Designing an antibody Fv against the Veg protein

An arginine in a helix near the N-terminus is the most distinctive residue of this site on Veg, a protein from Lactobacillales. It offers a positive charge and a long side chain to lean on, with two glutamines and a tyrosine further along the helix. Every structure and binding change described here is a computational prediction, not an observation.

Target: MASNIRAIKQVLDQYLGKTLKVTAELGRNRVRESNGVLCETYPSVFIIELGNESSIDRISYSYTDILTKEIVLSYEDEELSF

Starting Fv: VH: QVQLQESGPGLVKPSETLSLTCTVSGGDSLSEYDYWGWIRQPPGKGLEWIGSILVGDGTFYNPSLKSRVTISVDTSKNQFSLKMNSMTAADTAVYYCARLAELPHSDDEPGSSYYFDYWGQGTLVTVSS VL: QSALTQPPSVSGAPGQRVAISCTGSSADVRRYNYFHWYQQLPRTAPKLLIYGKNKRPSGVPDRFSGSQSGTSASLVITGLQPEDEADYFCQSFDLRLIAYVFGTGTKVTVL

The predicted pose of the binder on its target:
Amino acid sequence: MASNIRAIKQVLDQYLGKTLKVTAELGRNRVRESNGVLCETYPSVFIIELGNESSIDRISYSYTDILTKEIVLSYEDEELSF
Amino acid sequence: QVQLQESGPGLVKPSETLSLTCTVSGGDSLSEYDYWGWIRQPPGKGLEWIGSILVGDGTFYNPSLKSRVTISVDTSKNQFSLKMNSMTAADTAVYYCARLAELPHSDDEPGSSYYFDYWGQGTLVTVSS
Amino acid sequence: QSALTQPPSVSGAPGQRVAISCTGSSADVRRYNYFHWYQQLPRTAPKLLIYGKNKRPSGVPDRFSGSQSGTSASLVITGLQPEDEADYFCQSFDLRLIAYVFGTGTKVTVL
């Protein structure tokens, strides 16, 4: 069964250095939206940097989180659909 | 050196499904994680990317065509295929298969890019009753 | 859909210099990373000519050169030769359309 993981990574690699909105499912019809820079892509995970005046947080997500729709990525209000 | 050759019917009736096959030969036969695509060119006009497949993984389609396109691979035959449903006269074009190659990101250029380094000769598909 | 815009045609005599522009439809410079170029001789398939803004694959003469800035790219042919008469297309990935996109094409005529 094809996994789509590398295919998702190959599309995301073109967004390196760009700001993405990450919409994360929290359950009970709640979501968390965060904006951060896609700074690194690894074979199974990618890294979003959330910057502020005092610190930069790096958050790791898996490509399977996109497949299961636990997270949704958007670029300038366009949802990245895989 | 990689060679690609399209095959399939040259004539399709309106509303029917186009089915094309690309046979890959030469030193770079179909391998896991190779990236292959389909592009079309209406006569006398420009090029439109249809979709791509990463062998052993998944597909990525032009959003404008996604609802009616399927790309698949048969590694035992070194072939990948295009199926496009609901053909109309607007779909009359030369159809090319091609290989995608990666230009990886660097510190100076963070985003990667992909380009089409080898192309088949193309096959004309006419949609007519 | 929105293509990368190129002049429909350019011409030059043998030995001259011609330039072909490729311009994105949006002023947003972050929309494209790299531009690539293809040559399409009459009744043939496109062939890779320039990739990664300015790189030439093996076998492409050094009279072909590319550059890019912002949402625009340029292909330059110096020392124009009769065999350069062809159609030329740019290509990129449109980060907002989430699609590979090709330019409208430019016919080069050698006088």
């Amino acid at each position: 069964m094809a996994s789509n993981i590398r295919a998702i990574k190959q599309v995301l690699d073109q967004y390196l250095g760009k700001t993405l909105k990450v919409t994360a499912e929290l359950g009970r019809n709640r979501v968390r939206e965060s904006n951060g820079v896609l700074c690194e892509t690894y074979p199974s995970v990618f890294i979003i940097e959330l910057g502020n005046e005092s610190s930069i947080d790096r958050i790791s997500y898996s490509y399977t989180d996109i497949l299961t729709k636990e997270i949704v990525l958007s670029y300038e209000d366009e949802e990245l659909s895989f | 050196q990689v060679q690609l050759q399209e095959s399939g019917p040259g004539l399709v009736k309106p509303s029917e499904t186009l089915s094309l096959t690309c046979t890959v030969s030469g030193g770079d036969s179909l391998s896991e994680y190779d990236y292959w695509g389909w592009i079309r060119q209406p006569p006398g006009k420009g090029l439109e990317w249809i979709g791509s497949i990463l062998v052993g993984d998944g597909t990525f389609y032009n959003p404008s065509l996604k609802s009616r396109v399927t790309i698949s691979v048969d590694t035992s035959k070194n072939q990948f295929s295009l199926k496009m449903n609901s053909m109309t006269a607007a779909d009359t074009a030369v159809y090319y298969c091609a290989r995608l190659a990666e230009l990886p990101h660097s510190d100076d250029e963070p985003g990667s890019s992909y380009y089409f380094d080898y192309w088949g000769q193309g096959t004309l598909v006419t949609v007519s009753s | 859909q929105s293509a990368l815009t190129q002049p429909p045609s350019v011409s030059g005599a043998p030995g001259q210099r011609v330039a072909i522009s490729c311009t994105g439809s949006s002023a947003d410079v972050r929309r494209y990373n790299y531009f690539h170029w293809y040559q399409q001789l009459p009744r043939t398939a496109p062939k890779l000519l320039i990739y990664g803004k300015n790189k030439r694959p093996s076998g492409v003469p050094d009279r072909f050169s590319g550059s890019q800035s912002g949402t625009s790219a340029s292909l330059v042919i110096t020392g124009l030769q009769p065999e350069d008469e062809a159609d030329y297309f740019c290509q990129s990935f449109d980060l907002r359309l989430i699609a590979y996109v090709f330019g409208t094409g430019t016919k080069v005529t050698v006088l």

HC and LC mark the binder's heavy and light chains, and residues without a chain label belong to Veg. Numbering runs sequentially along each chain, without an antibody scheme.

At the start, HC Y33, HC L54 and HC D57 surround R6, while HC Y35 lies against Q10. LC F93 and LC L95 cover Q14 and Y15.

Step 1, HC Y35→S/HC D57→I/LC F93→N, ranks far lower than the start. The variant has no reliable pose, so only the old contacts offer clues. It removes the rings against Q10 and Q14–Y15, along with the carboxylate that hydrogen bonds to the backbone of I5, R6 and A7. Any of these losses could matter.

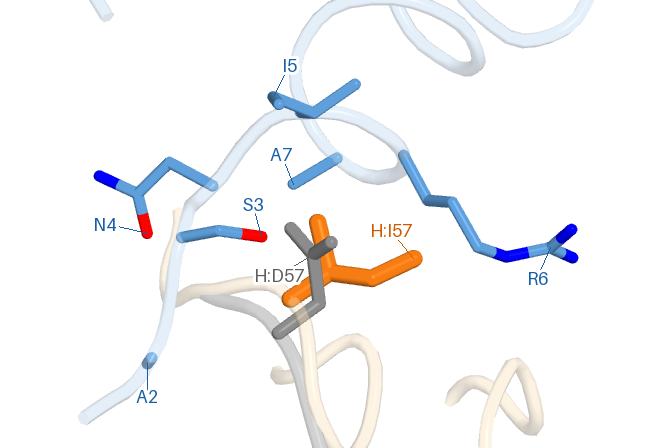
HC D57→I overlaid on the earlier pose near N4, R6 and A7, with the old side chain gray, the new one orange and target residues blue. These views use one predicted model apiece and draw its polar contacts as dashes; the text follows the consensus of the predictions, so the two can differ.

Step 2, HC P110→K/HC S113→D, is expected to hurt. Both CDR-H3 positions only graze Veg before and after, but HC Y114 comes off Q14, and LC N33 trades a hydrogen bond to K18 for one to Q14. The effect may be indirect, through loop shape.

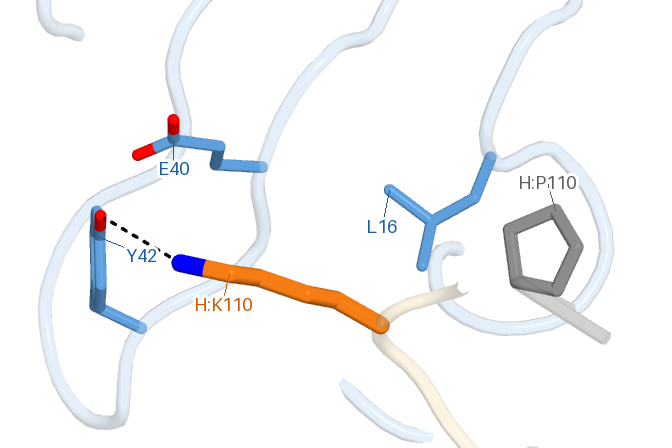
HC P110→K near L16, E40 and Y42, with the old binder overlaid on the new pose.

In step 3, HC H105→V/LC D28→I ranks lower. The histidine rests on L16, whereas the valine meets S3 and L67 in a different pose. The LC mutation removes a negative charge near E76, but any benefit is hidden in this pairing. The start remains the working design.

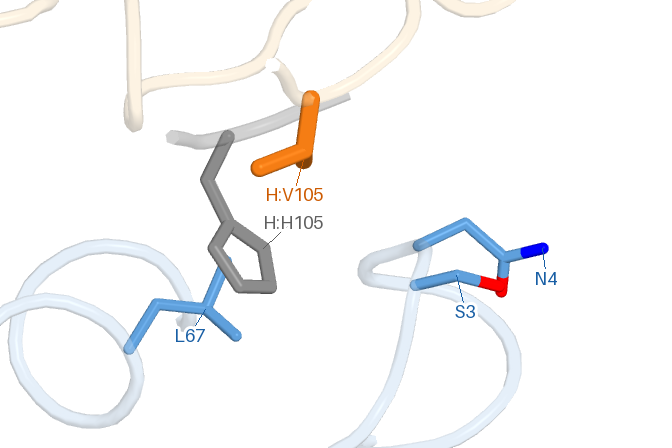
HC H105→V near S3, N4 and L67, with the old binder overlaid on the new pose.

Step 4, HC L54→F/HC T59→A, is expected to help. The phenylalanine keeps the leucine's contacts with R6 and Q10, though not A7, and its flat face may suit those long side chains. The alanine, like the threonine, only brushes N4. Hydrogen bonds appear from the HC G58 backbone to N4 and from HC Y114 to D13, while HC Y33, HC H105 and HC S112 lose contacts. Both mutations enter the working design and share the credit.

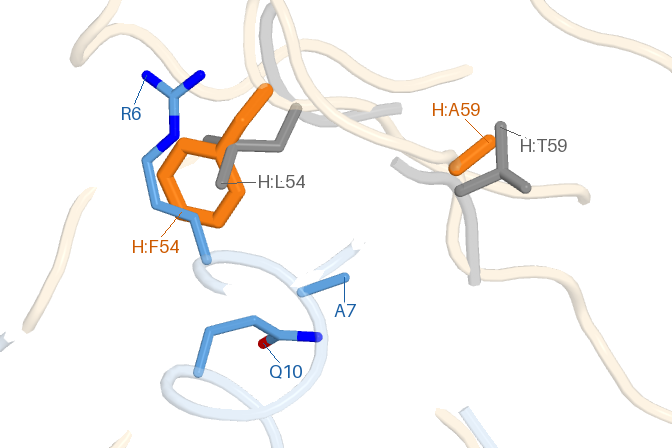
HC L54→F/HC T59→A with R6, A7 and Q10.

With HC Y33→F/HC S113→Y/LC I98→L, step 5 ranks far lower. No dependable pose emerges. Beforehand, the two HC residues scarcely reach R6 and Q14, and LC I98 sits against L80, so the contacts do not explain a drop this large.

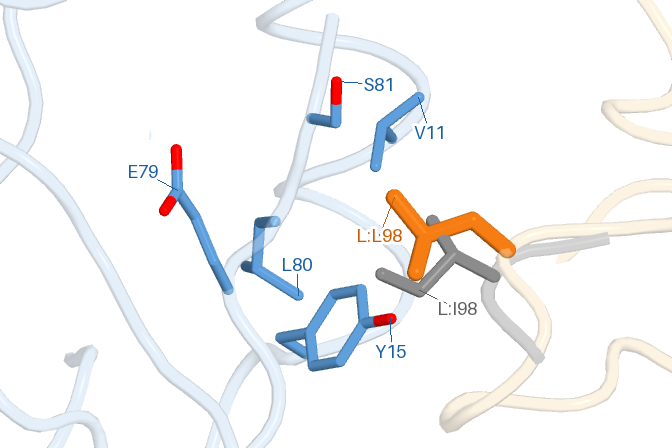
LC I98→L near V11, Y15 and L80.

Step 6, LC R30→G/LC Y100→W, ranks higher. The arginine's salt bridge to E76 and backbone bond to Y75 give way to a glycine backbone bond to K18. The tryptophan stays against Q14 without the tyrosine's hydrogen bonds to Q10 and Q14, and the bonds gained in step 4 also go. A broader ring or a more flexible CDR-L1 may outweigh these polar losses. Both mutations are carried forward.

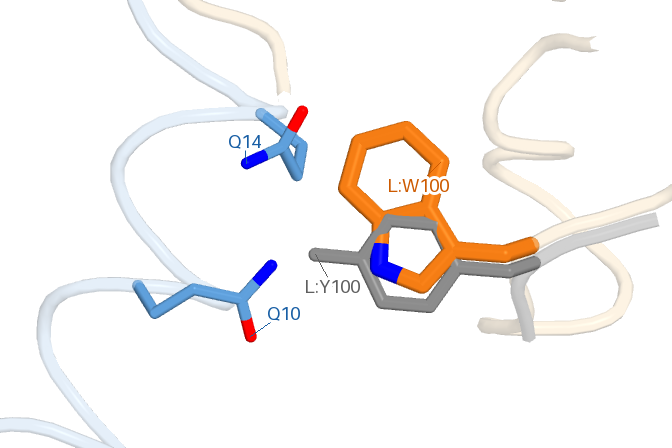
LC Y100→W beside Q10 and Q14.

Step 7 combines HC D57→E/LC V29→S/LC N33→S and is expected to hurt badly. The glutamate keeps the bonds to the I5 and R6 backbone, shifts from N4 to S3 and adds a salt bridge to R6. However, LC S33 loses the asparagine's bond to the Q14 backbone, and LC L95 slips off Q14. LC position 29 makes no lasting contact either way. A new salt bridge evidently guarantees little.

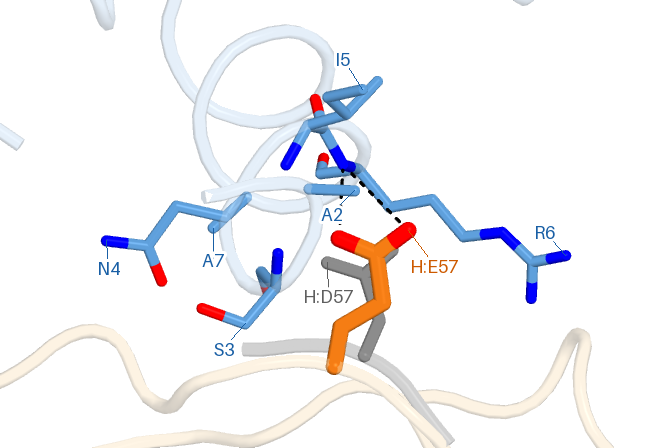
HC D57→E beside S3, I5 and R6.

Step 8, HC D57→E/LC N33→S, also ranks far lower, this time without a trustworthy pose. The drop therefore does not require LC V29→S. Both replaced side chains bond to Veg's backbone, and changing their lengths together may upset that fit.

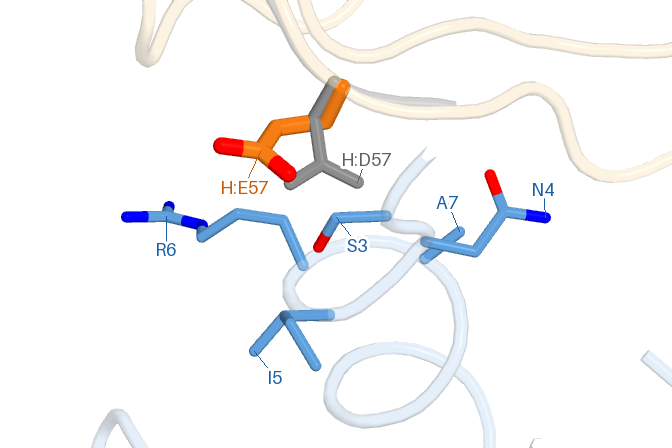
HC D57→E overlaid on the earlier pose near N4, I5 and R6.

In step 9, HC D34→N/HC D57→E/LC V29→S is expected to hurt greatly. The glutamate holds the I5 and R6 backbone but leaves N4, and the other two positions stay out of steady contact. HC Y35 swaps its bond to Q10 for contacts with R6, and HC F54 lifts off A7 and Q10. In these surroundings, the longer acid may displace its neighbours.

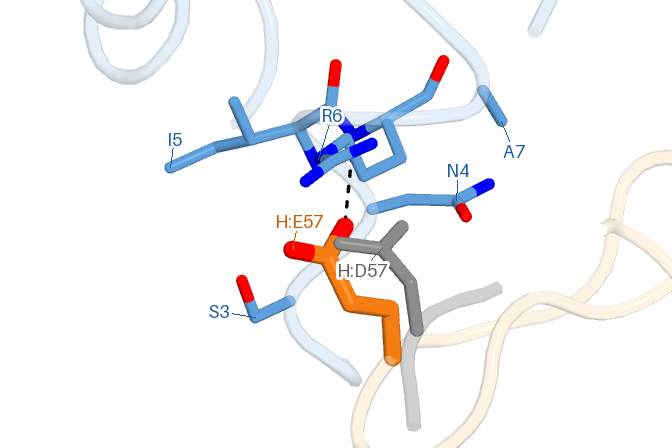
HC D57→E with I5, R6 and A7.

Step 10, HC Y33→F/LC F93→W, ranks lower. The phenylalanine lies on R6 as the tyrosine does in the working design. The tryptophan retains Q14 and Y15, reaches V11 and gains a hydrogen bond to Y15. These richer contacts do not account for the result.

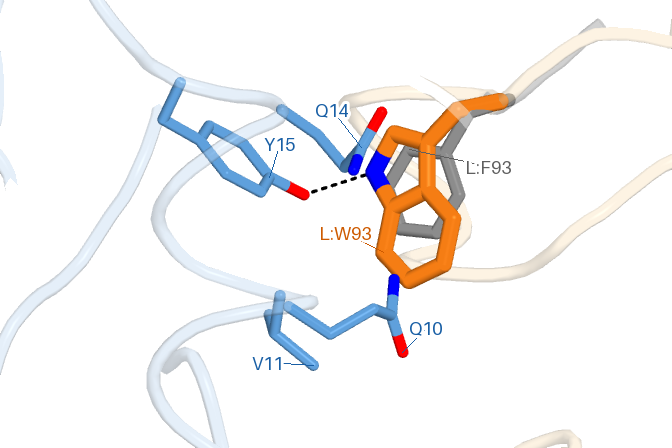
LC F93→W among V11, Q14 and Y15.

Step 11, HC Y33→G/HC D57→E/HC G58→A, is expected to help. The glycine replaces ring packing on R6 with a backbone hydrogen bond, and the glutamate exchanges the aspartate's bonds to Veg's backbone for a salt bridge to R6. Where HC G58 hardly touches Veg, the alanine nestles against A2 and N4 and bonds backbone to backbone with S3. HC F54 again leaves A7 and Q10, while HC S112 bonds to D13 and the LC S26 backbone to K18.

All three mutations join the working design. Since the same glutamate features in the large drops of steps 7 to 9, its value seems to depend on its partners. Removing the tyrosine may make room around R6, with the alanine supplying another hold on the N-terminus.

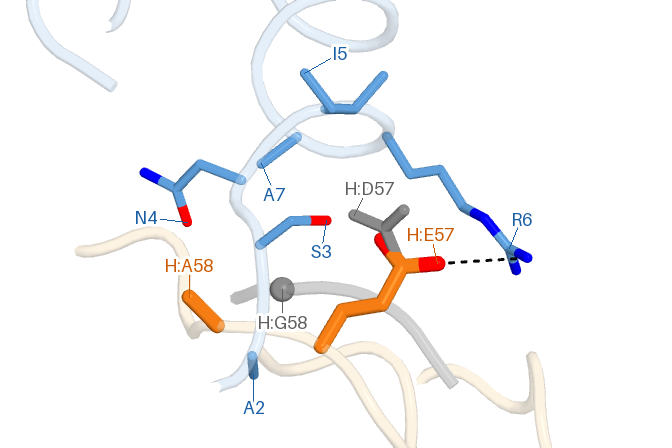
HC D57→E/HC G58→A along A2, S3, N4 and R6.

Step 12, HC Y35→H/LC Y32→N/LC R96→N, ranks far lower. The original residues engage Q10, L16 and Y75, respectively. In the variant's altered pose, HC H35 and LC N96 have no stable partner, and LC N32 meets R58 and I59. Shrinking three contact residues probably removes too much support.

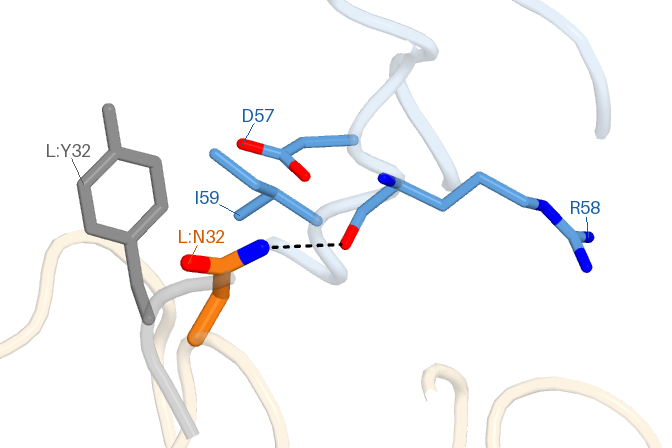
LC Y32→N near Veg's R58 and I59, with the old binder overlaid on the new pose.

For step 13, HC G33→E/HC F60→L ranks about level. The glycine's backbone bond to R6 disappears, but neighbouring HC E32 makes one instead. The leucine keeps the phenylalanine's contacts with V11 and F82 and adds A7, so both changes appear to be absorbed. Neither is kept.

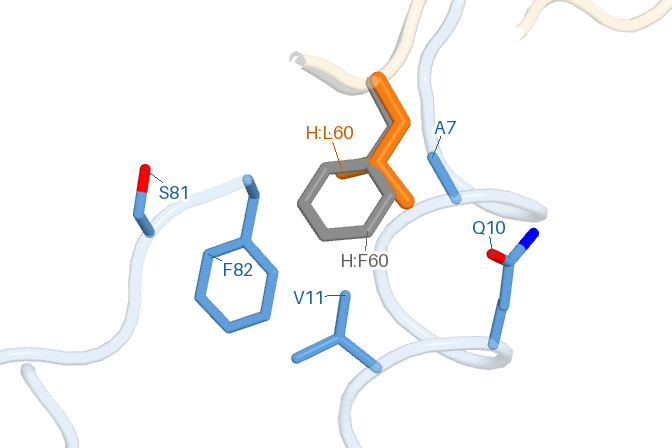
HC F60→L near A7, V11 and F82.

Step 14, HC E57→I/HC G111→A/LC L95→Y, is expected to hurt severely. The pose changes, leaving the isoleucine on F82 with no salt bridge to R6. The alanine presses on L16, which the glycine only skims. The tyrosine also meets L16 and makes a backbone bond to K18, abandoning the leucine's seat among Q14, Y15, K18 and Y75, which may be too tight for a ring.

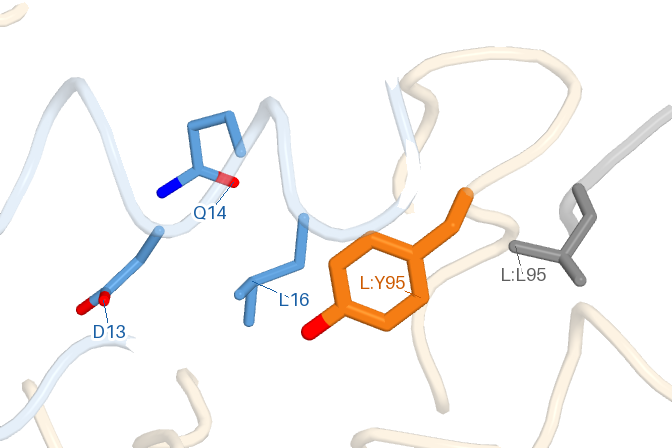
LC L95→Y near D13, Q14 and L16, with the old binder overlaid on the new pose.

In step 15, HC E57→W/LC L95→F ranks far lower, and the binder cannot be placed with confidence. Again the acid facing R6 and the well-seated leucine are removed together, so their contributions cannot be separated.

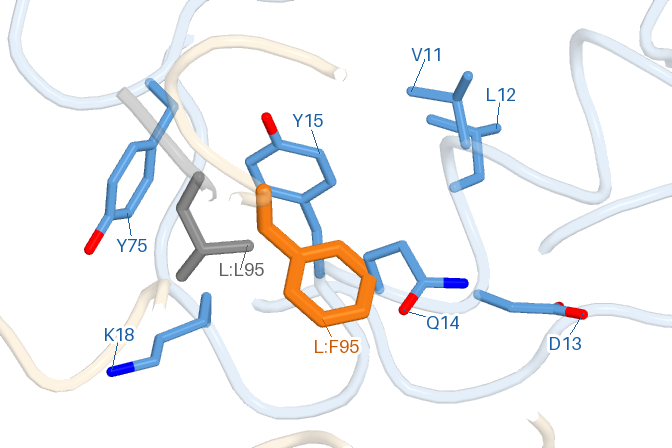
LC L95→F overlaid on the earlier pose among Q14, Y15, K18 and Y75.

Step 16, HC D28→S/LC V29→S, is expected to hurt. HC position 28 has no steady contact before or after, and the LC mutation loses only a glancing touch on K18. Elsewhere, HC Y35 and HC E57 gain bonds to the R6 backbone, while bonds to Q10, D13 and K18 are lost. This suggests that peripheral residues help position the loops.

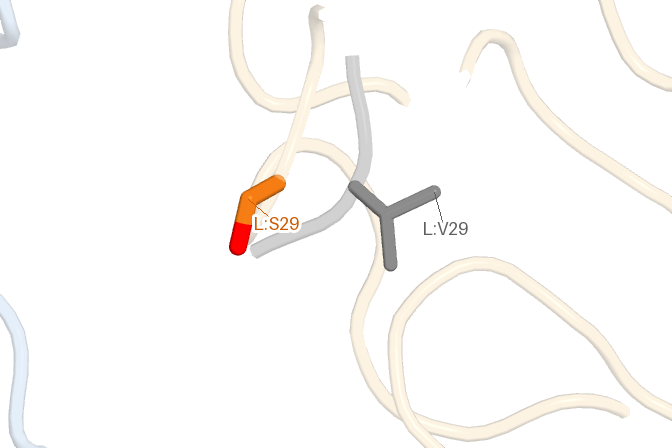
LC V29→S, with the old binder overlaid on the new pose and no target residue near enough to draw.

The best design is the one from step 11, which ranks far higher than the start and has a confidently predicted interface. It carries HC Y33→G/HC L54→F/HC D57→E/HC G58→A/HC T59→A and LC R30→G/LC Y100→W.

Final Fv: VH: QVQLQESGPGLVKPSETLSLTCTVSGGDSLSEGDYWGWIRQPPGKGLEWIGSIFVGEAAFYNPSLKSRVTISVDTSKNQFSLKMNSMTAADTAVYYCARLAELPHSDDEPGSSYYFDYWGQGTLVTVSS VL: QSALTQPPSVSGAPGQRVAISCTGSSADVGRYNYFHWYQQLPRTAPKLLIYGKNKRPSGVPDRFSGSQSGTSASLVITGLQPEDEADYFCQSFDLRLIAWVFGTGTKVTVL

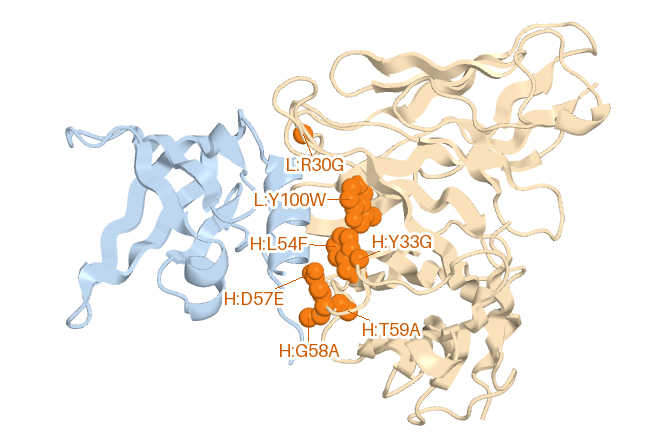
The whole final complex, with Veg pale blue, the binder pale orange and side chains that differ from the start as orange spheres.

At Veg's N-terminus, the predictions favor surrounding R6 with a ring at HC 54, an acid at HC 57 and a backbone hydrogen bond from CDR-H1. Glutamate at HC 57 comes out ahead only when introduced with glycine at HC 33 and alanine at HC 58. Along the helix, they favor tyrosine at HC 35 on Q10, tryptophan at LC 100 on Q10 and Q14, phenylalanine at LC 93 on Q14 and Y15, and leucine at LC 95 reaching Y15 and Y75. At HC 60, either phenylalanine or leucine appears able to cover V11 and F82.

They disfavor combinations that put a hydrophobic residue at HC 57, enlarge LC 95, strip the rings along the helix, or place serine at LC 29 or LC 33. Because every mutation comes in a group, these preferences are best applied to neighbouring residues together, and an extra hydrogen bond or salt bridge alone is a poor guide to predicted binding.